Target, a putative cell division protein from Gammaproteobacteria (the sequence may be one domain of it): MNNQGQAFTPRELANYEHLPQLFGPQRAQQQVMQQYQALSQMLRPLGFSIARLELRERGSWFLTTGAGSSGPGIELLLGRDRLVEKMRRFIAIYDKTLKEQITNIASVDLRYANGLAVGWREPAAPTTAKPAVAKN
Starting design, a nanobody numbered sequentially along the chain shown: QVKLEESGGGLVQAGRSLRLSCAASEHLDDFLFIGWFRQAPGKERESVAVILSFENSISYADSVKGRFTISRDNAKKTLYLQMNSLKPEDTAVYYCAAIGLTGRREFSWGQGTQVTVSS

A model of the two together, with the target as the first chain:
Amino acid sequence: MNNQGQAFTPRELANYEHLPQLFGPQRAQQQVMQQYQALSQMLRPLGFSIARLELRERGSWFLTTGAGSSGPGIELLLGRDRLVEKMRRFIAIYDKTLKEQITNIASVDLRYANGLAVGWREPAAPTTAKPAVAKN
Amino acid sequence: QVKLEESGGGLVQAGRSLRLSCAASEHLDDFLFIGWFRQAPGKERESVAVILSFENSISYADSVKGRFTISRDNAKKTLYLQMNSLKPEDTAVYYCAAIGLTGRREFSWGQGTQVTVSS
Repeated sequence: MNNQGQAFTPRELANYEHLPQLFGPQRAQQQVMQQYQALSQMLRPLGFSIARLELRERGSWFLTTGAGSSGPGIELLLGRDRLVEKMRRFIAIYDKTLKEQITNIASVDLRYANGLAVGWREPAAPTTAKPAVAKN
Repeated sequence: QVKLEESGGGLVQAGRSLRLSCAASEHLDDFLFIGWFRQAPGKERESVAVILSFENSISYADSVKGRFTISRDNAKKTLYLQMNSLKPEDTAVYYCAAIGLTGRREFSWGQGTQVTVSS
């Protein structure tokens, strides 16, 4: 009676391979769905999709954007509350300063009252570029 | 693991109606995606009608639009497919399928129920 087959992706299901991954405690699953819808609407005009949205057991929200023309996905650490306000802050700073560097951004931590902190992807050498790097 | 069980299939004359049921082991609100697929003999499995909860939409295949209606009863954890104006080309095994909110994009499938539409 139950389906014992392995999870697999038949060919006709290719149209759904871009579904977001939504995680949360059982009692919060509708909350995760609602936050996804709200945050997705905010990010779509910038060309970002949401690949992953997670509410962890301790109440913190983590969001990963989808890979695309802006490069690999970026993780946003949204903390426990005020997600829409924090997302607006990200969008404002993205438009002003981060846009040109977006492919080098791995994460953005928005758990501050103001501002944000950027986690850069593995840099070859942070800020030093001189051949005289023979400092070794 | 999500368990899905279809029922309501059978032999029916063209032009008549049939309602399929899919009993789920979870509340339907807990699915990112739940819907009906079908596979006719010698053909690939295709989507028929799906509820995309993550974007608040319902999608129908063009071939069934206006004739089939997907619906759900959350209290009974049951998904329905009302199939009106059935045609012989609707003959297929019908499957219920879902993706939960566990983050994996893995379909859970039911066993399937046969629908045969005679002319």

No laboratory measurement of binding supports what follows; the structures and the outcomes alike were computed.

## Variant 1: Leu32Ile and Leu101Ile

Both edits were made to the starting design, which served as the first reference, meaning the best design so far. Leu32 sat in the first binding loop (CDR1) and Leu101 in the third (CDR3). The starting design had no reliably modelled placement on the target, so neither leucine could be assigned a contact.

The variant was superior by the score and became the reference. In its modelled complex, Ile32 packed against Leu22 and Met33 of the target. Ile101 sat among the target's Leu22, Phe23, Gln29, Val32 and Met33, and its backbone hydrogen-bonded to Gln29. Isoleucine and leucine are both hydrophobic and similar in size, and with no earlier contacts to compare, the reason for the gain stayed open.

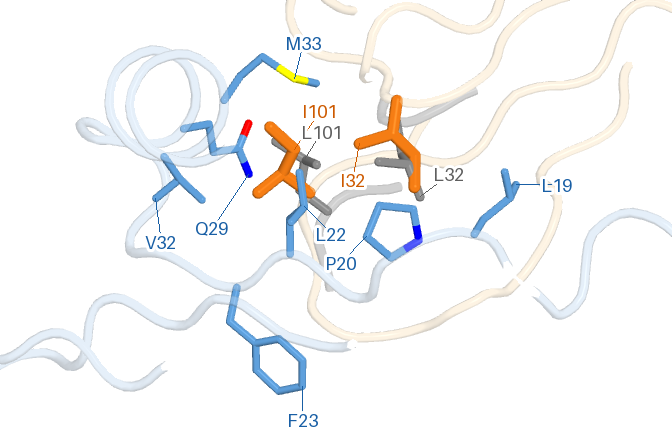
Close-up of Leu32Ile and Leu101Ile, with the old side chains in gray, the new ones in orange and target residues, including Leu22, Phe23, Gln29 and Met33, in blue. Dashes in these pictures mark polar contacts in a single prediction; a bond that most other predictions lack is treated as absent in the text.

## Variant 2: Phe31Ile and Phe54Leu

Both edits replaced an aromatic side chain with an aliphatic one. In the reference, Phe31 in CDR1 made only slight contact with the target's Met33. Phe54, in the second binding loop (CDR2), lay against the target's Leu19, Pro20 and Tyr36.

By the model, this variant was far less likely to bind, and the reference stood. No dependable placement emerged, so there were no new contacts to read. Losing the broad aromatic surface of Phe54 may have contributed, but the two edits were not tested apart.

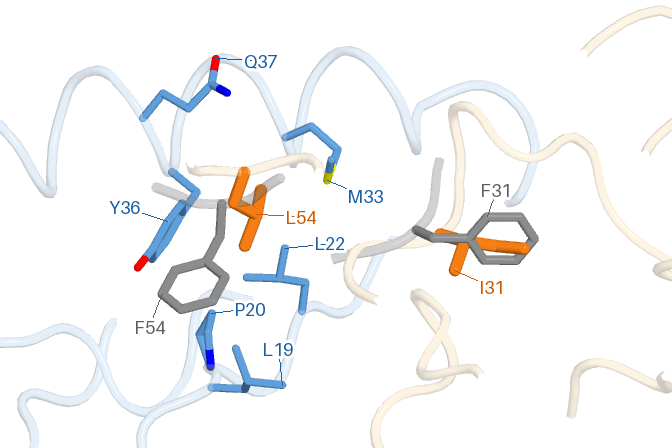
Close-up of Phe31Ile and Phe54Leu, with the target's Leu19, Pro20, Met33 and Tyr36 among the residues drawn.

## Variant 3: Asn56Thr and Arg105Tyr

Asn56 in CDR2 only grazed Gln37 of the target. Arg105 in CDR3 was busier: its side chain hydrogen-bonded to the backbone of the target's Glu17 and Leu19, and it packed against Glu17, Leu19 and Gln21.

The variant was far inferior by the score, so the reference was kept. The model gave no trustworthy position for either new residue. Tyrosine's bulky ring may have suited the site at 105 poorly, although the threonine edit could also have played a part.

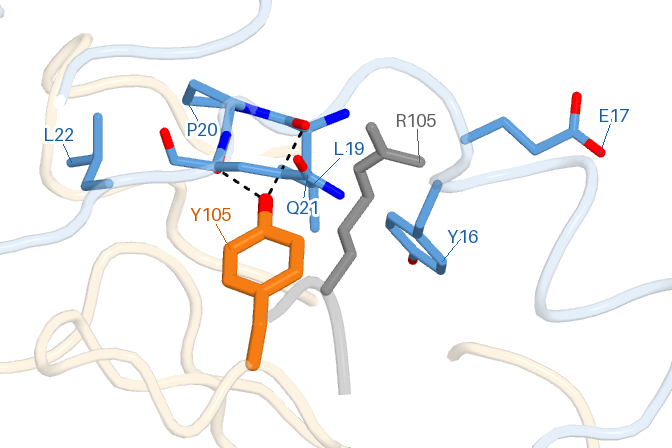
Close-up of Arg105Tyr, with the target's Glu17, Leu19 and Gln21 among the residues drawn.

## Variant 4: Glu26Gln and Leu52Asp

The first edit removed a negative charge from CDR1, and the second added one to CDR2. Both old residues sat at the margin of the interface, with the binder's Glu26 just reaching the target's Gln26 and Leu52 just reaching the target's Leu19.

Again the reference stood: the variant was far less likely to bind, by the model. Its pose was too uncertain to show what either new side chain did. One plausible cost was the exchange of a hydrophobic side chain for a short acidic one near the target's Leu19, but the pair was not separated.

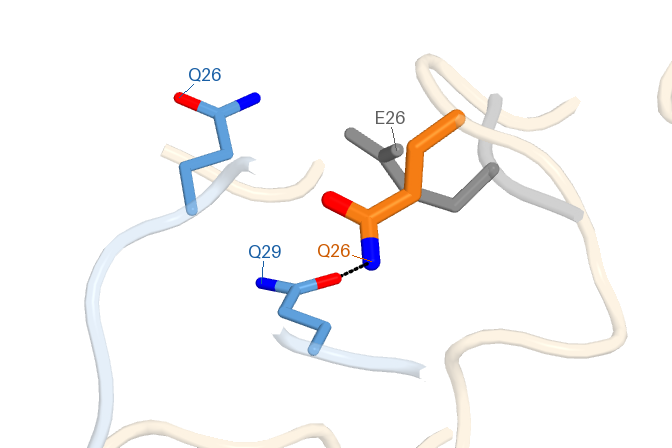
Close-up of Glu26Gln, with the target's Gln26 and Gln29 drawn.

## Variant 5: Asp30Asn and Arg105Asn

Asp30 in CDR1 lightly touched the target's Gln29 and Gln30. Arg105 still made its side-chain hydrogen bonds to the backbone of Glu17 and Leu19, and packed against those residues and Gln21.

Far superior by the score, this variant became the reference. Asn30 kept the same light contacts as Asp30. The side chain of Asn105 hydrogen-bonded to the backbone of the target's Leu19 and Pro20 and packed on Gln21. Elsewhere, Leu52 gained packing on the target's Tyr16, while Phe107 lost its own. A small, neutral, polar side chain may have fitted the exposed backbone at 105 well, though the edit at 30 shared in the result.

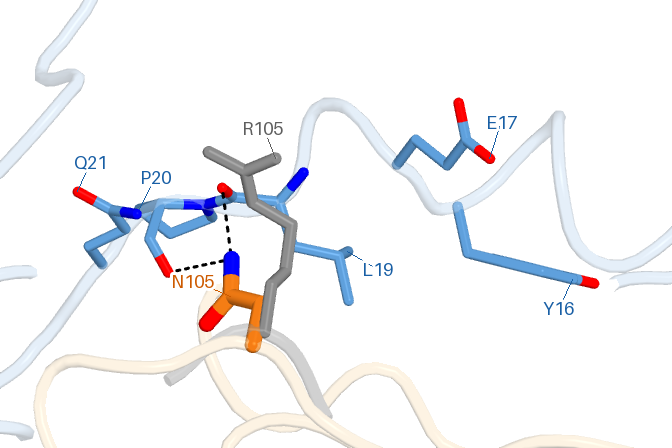
Close-up of Arg105Asn, with the target's Glu17, Leu19, Pro20 and Gln21 among the residues drawn.

## Variant 6: Asn56Tyr, Ile101His and Thr102Pro

Asn56 still only brushed Gln37. Ile101 filled the hydrophobic site formed by the target's Leu22, Phe23, Val32 and Met33, and also met Gln29 through packing and a backbone hydrogen bond. Next to it, the backbone of Thr102 paired with the backbone of the target's Leu22.

The variant was far less likely to bind, by the model, and was not carried forward. The contacts of all three new residues were left unresolved. Histidine is more polar than isoleucine, which may have made it a poor match for the site at 101, but three edits came together and none can be singled out.

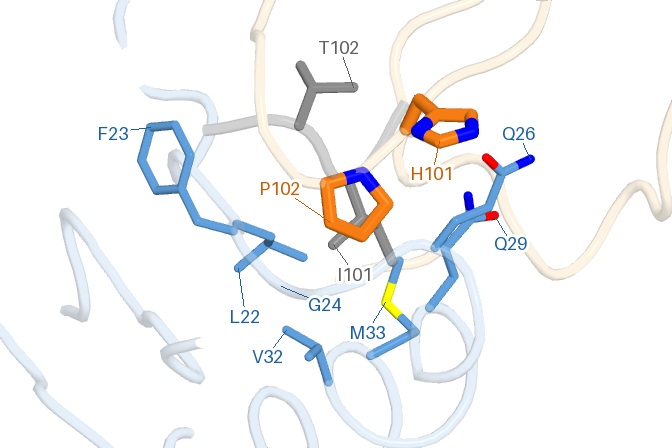
Close-up of Ile101His and Thr102Pro, with the target's Leu22, Phe23, Gln29, Val32 and Met33 among the residues drawn.

## Variant 7: Asp29Leu and Glu106Lys

Asp29 in CDR1 packed on the target's Gln30. Glu106 in CDR3 had no lasting contact with the target.

By the score the variant was inferior, and the reference remained in place. Leu29 now made faint contact with Met33, and Lys106 with Ala7. The binder's Trp109 gained packing on Gln4. Against that, the backbone of Gly103 lost a hydrogen bond to the target's Arg52, and the side chain of Asn105 lost one to the backbone of Pro20. Those losses may account for the drop, but they do not show which edit was responsible.

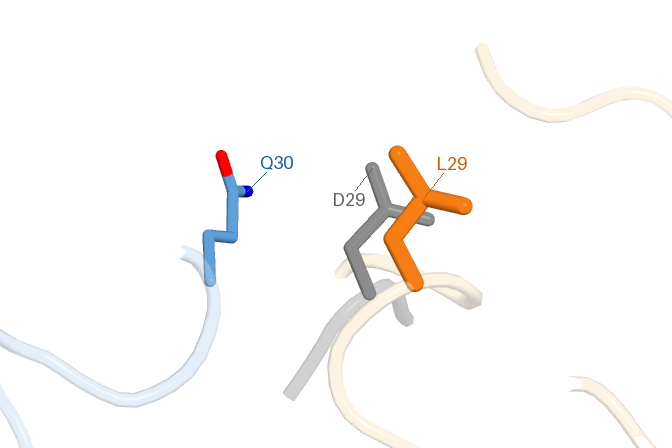
Close-up of Asp29Leu, with the target's Gln30 drawn.

## Variant 8: Asp29Leu and Phe33Leu

The edit at 29 was tried again with a different partner. In the reference, Asp29 packed on Gln30, and Phe33, also in CDR1, packed on the target's Tyr16 and Leu19.

This variant was more likely to bind, by the model, and became the reference. Leu29 and Leu33 kept the packing partners of the residues they replaced. New packing also appeared between the binder's His27 and Gln30, Asn30 and Gln29, and Phe54 and Met33. This additional contact may explain the gain, with credit shared between the two edits.

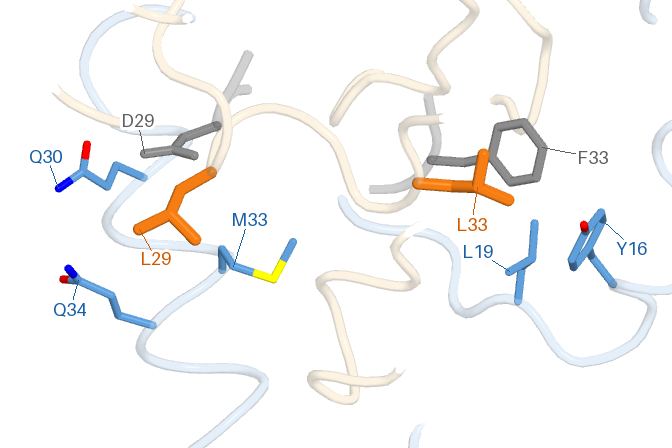
Close-up of Asp29Leu and Phe33Leu, with the target's Tyr16, Leu19, Gln30 and Met33 among the residues drawn.

## Variant 9: Ser53Asn and Thr102Asn

Ser53 in CDR2 used its backbone to hydrogen-bond to the target's Gln37. Thr102 held the backbone pairing with Leu22.

The variant was on a par with the reference by the score, and the reference was retained. Both backbone interactions survived. The side chain of Asn102 also hydrogen-bonded to the backbone of the target's Gly24 and packed on Phe23, while Asn30 gained a hydrogen bond to Gln29. In exchange, His27 lost its packing on Gln30, and Ile32 lost its packing on Leu19 and Met33. The new polar contacts may simply have been offset by the lost packing.

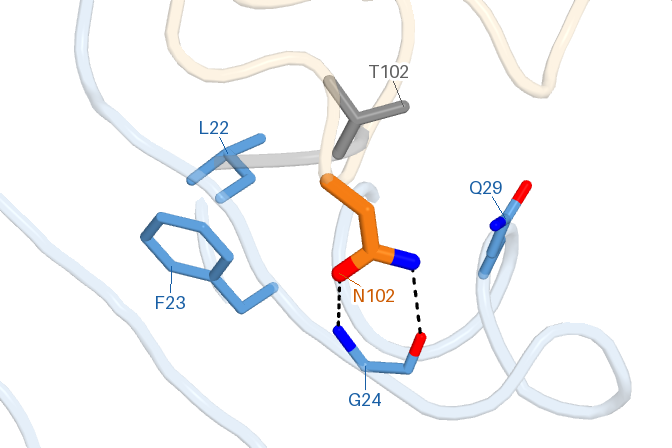
Close-up of Thr102Asn, with the target's Leu22, Phe23, Gly24 and Gln29 drawn.

## Variant 10: Arg104Gly and Glu106Lys

Both edits were in CDR3. Arg104 had no stable partner on the target, and Glu106 made marginal contact with Gly5 and Gln6.

By the model, the variant was far less likely to bind, so the reference did not change. Neither new residue held a steady contact, and the neighbouring Gly103 lost a backbone pairing with the target's Leu22. These modest changes did not fully explain so large a fall.

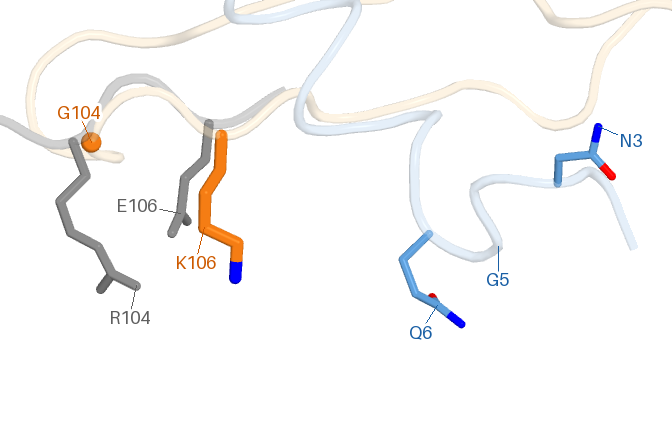
Close-up of Arg104Gly and Glu106Lys, with the target's Asn3, Gly5 and Gln6 drawn.

## Variant 11: Phe31Leu, Thr102Asn and Glu106Lys

Phe31 made slight contact with Met33, Thr102 paired through its backbone with Leu22, and Glu106 hovered near Gly5 and Gln6.

Superior by the score, this variant became the reference. Leu31 kept the slight contact, and Lys106 had no steady one. Asn102 kept the backbone pairing and added a side-chain hydrogen bond to the backbone of Gly24. The whole pose shifted: Ser47 gained a hydrogen bond to the target's Glu12 and Arg104 packed on Phe23, while His27 and Leu29 left Gln30 and Ile32 left Leu19. The added hydrogen bonds may have helped, but the shift and the three joint edits prevent a firm assignment.

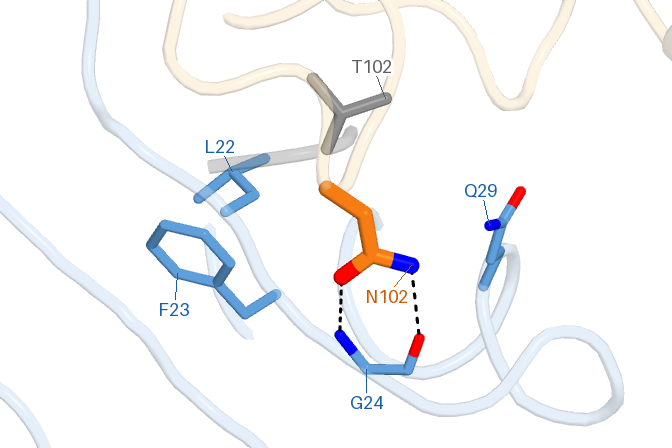
Close-up of Thr102Asn, with the target's Leu22, Phe23, Gly24 and Gln29 drawn.

## Variant 12: Asn30Tyr, Asn102Ser and Asn105His

Asn30 packed on Gln29. Asn102 made its two hydrogen bonds, to Leu22 and Gly24, and the side chain of Asn105 bonded to the backbone of Leu19.

The variant was less likely to bind, by the model, and the reference was kept. Tyr30 packed on Gln30 instead of Gln29. Ser102 preserved both hydrogen bonds, while His105 bonded to the backbone of Leu19 and Pro20 and packed on Leu19. On paper little was lost, so the contacts did not explain the result.

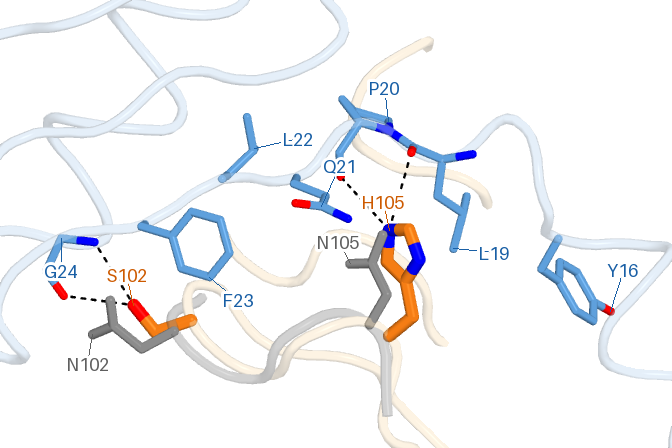
Close-up of Asn102Ser and Asn105His, with the target's Leu19, Pro20, Leu22 and Gly24 among the residues drawn.

## Variant 13: Leu33Met, Ile99Gln and Phe107Ala

Leu33 packed on Tyr16 and Leu19. Ile99 in CDR3 touched Leu19 lightly. Phe107, at the far end of the same loop, packed on the target's Phe8 and Tyr16.

This variant was far inferior by the score and was set aside. Met33 kept only a weak contact with Leu19, Gln99 was as peripheral as Ile99, and Ala107 touched nothing steadily. Phe54 lost His18, and Asn105 lost its bond to the backbone of Leu19. New packing by Phe37 on Leu13, Val50 on Tyr16 and Asn102 on Phe23 did not make up for this. Removing the aromatic ring at 107 was a likely contributor, though not an isolated one.

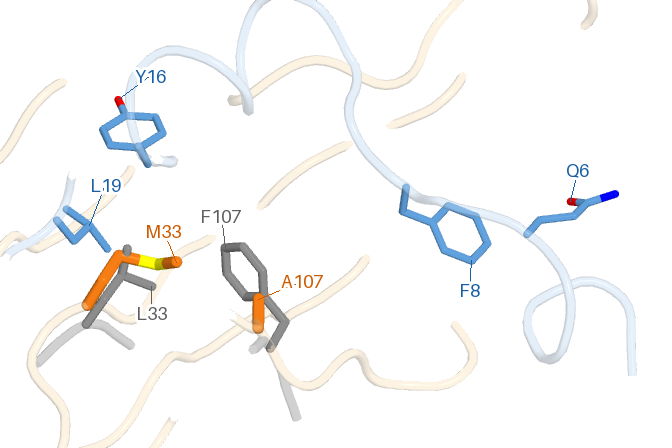
Close-up of Leu33Met and Phe107Ala, with the target's Gln6, Phe8, Tyr16 and Leu19 drawn.

## Variant 14: Phe54Ala and Arg104Ile

Phe54 packed on the target's His18, Leu19, Pro20 and Tyr36, and Arg104 packed on Phe23.

The reference held, as the variant was less likely to bind, by the model. Ala54 still met Pro20 and Tyr36, along with Met33, and Ile104 stayed on Phe23. Ile32 and Leu52 gained packing on Leu19, and Val50 on Tyr16. Alanine offers much less surface than phenylalanine, which may have outweighed those gains.

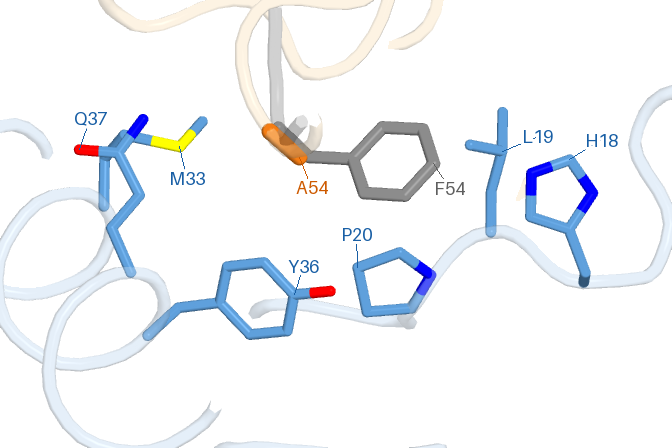
Close-up of Phe54Ala, with the target's His18, Leu19, Pro20 and Tyr36 among the residues drawn.

## Variant 15: Asn30Gln and Asn105Val

Asn30 packed on Gln29, and the side chain of Asn105 hydrogen-bonded to the backbone of Leu19.

By the score the variant was far inferior, and the reference stayed. Gln30 looked well placed, with a hydrogen bond to Gln29 and packing on both Gln29 and Gln30. Val105 packed on Leu19, Glu44 formed a salt bridge with the target's Arg11, and Arg104 lost Phe23. Valine's side chain cannot hydrogen-bond, so the lost bond at 105 is a reasonable suspect.

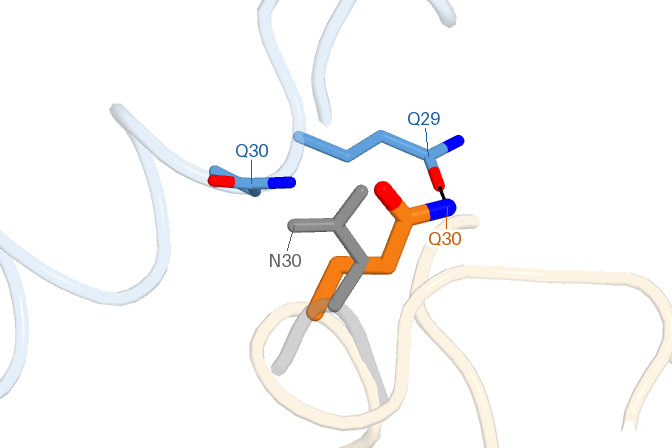
Close-up of Asn30Gln, with the target's Gln29 and Gln30 drawn.

## Variant 16: Asn30Gln, Leu52Arg, Gly103Ser and Arg104Gly

Asn30 packed on Gln29, Leu52 lightly touched Tyr16 and Leu19, Gly103 had no steady contact, and Arg104 packed on Phe23.

The variant was superior by the score and became the reference. Gln30 hydrogen-bonded to Gln29 and packed on it, and the side chain of Arg52 bonded to the backbone of the target's Asn15. Ser103 and Gly104 had no steady contacts. Ser47 gained a hydrogen bond to Tyr16, Asn105 one to the backbone of Pro20, and Phe54 packing on Met33; Phe54 lost His18, and Ile101 lost Met33. The extra polar contacts may have outweighed the lost packing, with four edits sharing the credit.

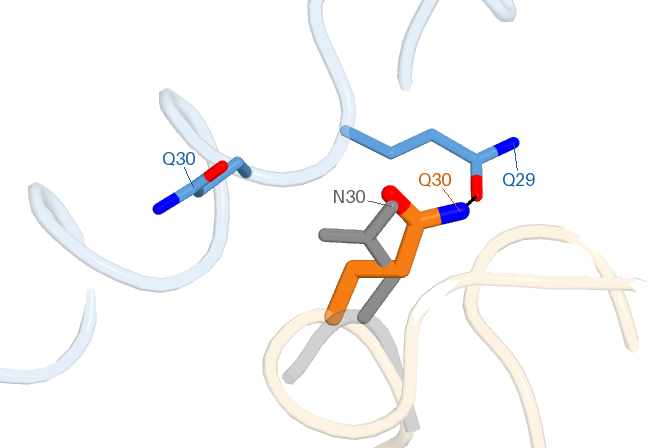
Close-up of Asn30Gln, with the target's Gln29 and Gln30 drawn.

## The best design

Variant 16 was the best overall. It was far superior to the starting design by the score, and its interface was modelled with confidence.

Final design: QVKLEESGGGLVQAGRSLRLSCAASEHLLQLILIGWFRQAPGKERESVAVIRSFENSISYADSVKGRFTISRDNAKKTLYLQMNSLKPEDTAVYYCAAIGINSGNKFSWGQGTQVTVSS

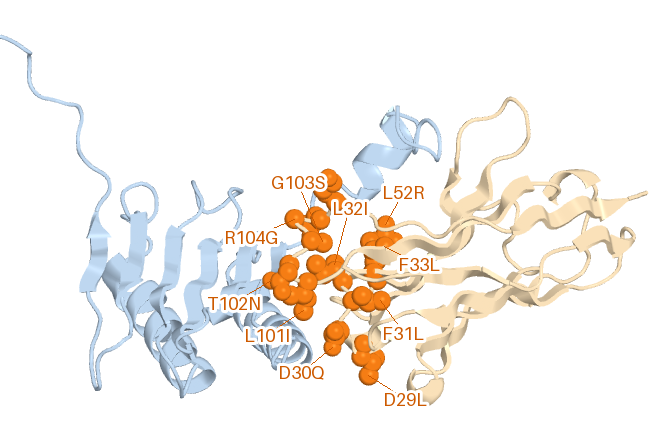
The whole final complex, with the target in pale blue, the binder in pale orange and the side chains that differ from the start as orange spheres.

## What this target wants from a binder

The predictions favored a hydrophobic core edged with neutral polar groups. Ile101 anchored it against the target's Leu22, Phe23 and Val32, supported by Ile32 on Leu22 and Leu33 on Tyr16 and Leu19. Aromatic side chains were favored at 54, against Leu19, Pro20, Met33 and Tyr36, and at 107, against Phe8 and Tyr16. Every variant that replaced either one fared worse, though always alongside other edits.

Around that core, the target's exposed backbone favored side chains that can hydrogen-bond. Asparagine was the best choice seen at 105, where tyrosine, histidine and valine all appeared in losing variants. At 102, asparagine reached Gly24 while the backbone paired with Leu22; serine made the same bonds in a losing variant, so contacts alone did not settle that choice. Glutamine at 30 suited Gln29, but it appeared in both a losing and a winning variant. Arginine at 52 reached the backbone of Asn15, whereas aspartate there accompanied a large loss.

The predictions advised against shrinking the aromatics at 54 and 107, placing histidine at 101 or proline at 102, and giving up the hydrogen-bonding side chain at 105. Glycine at 104 and lysine at 106 each appeared in both winning and losing variants, so neither supports a firm rule.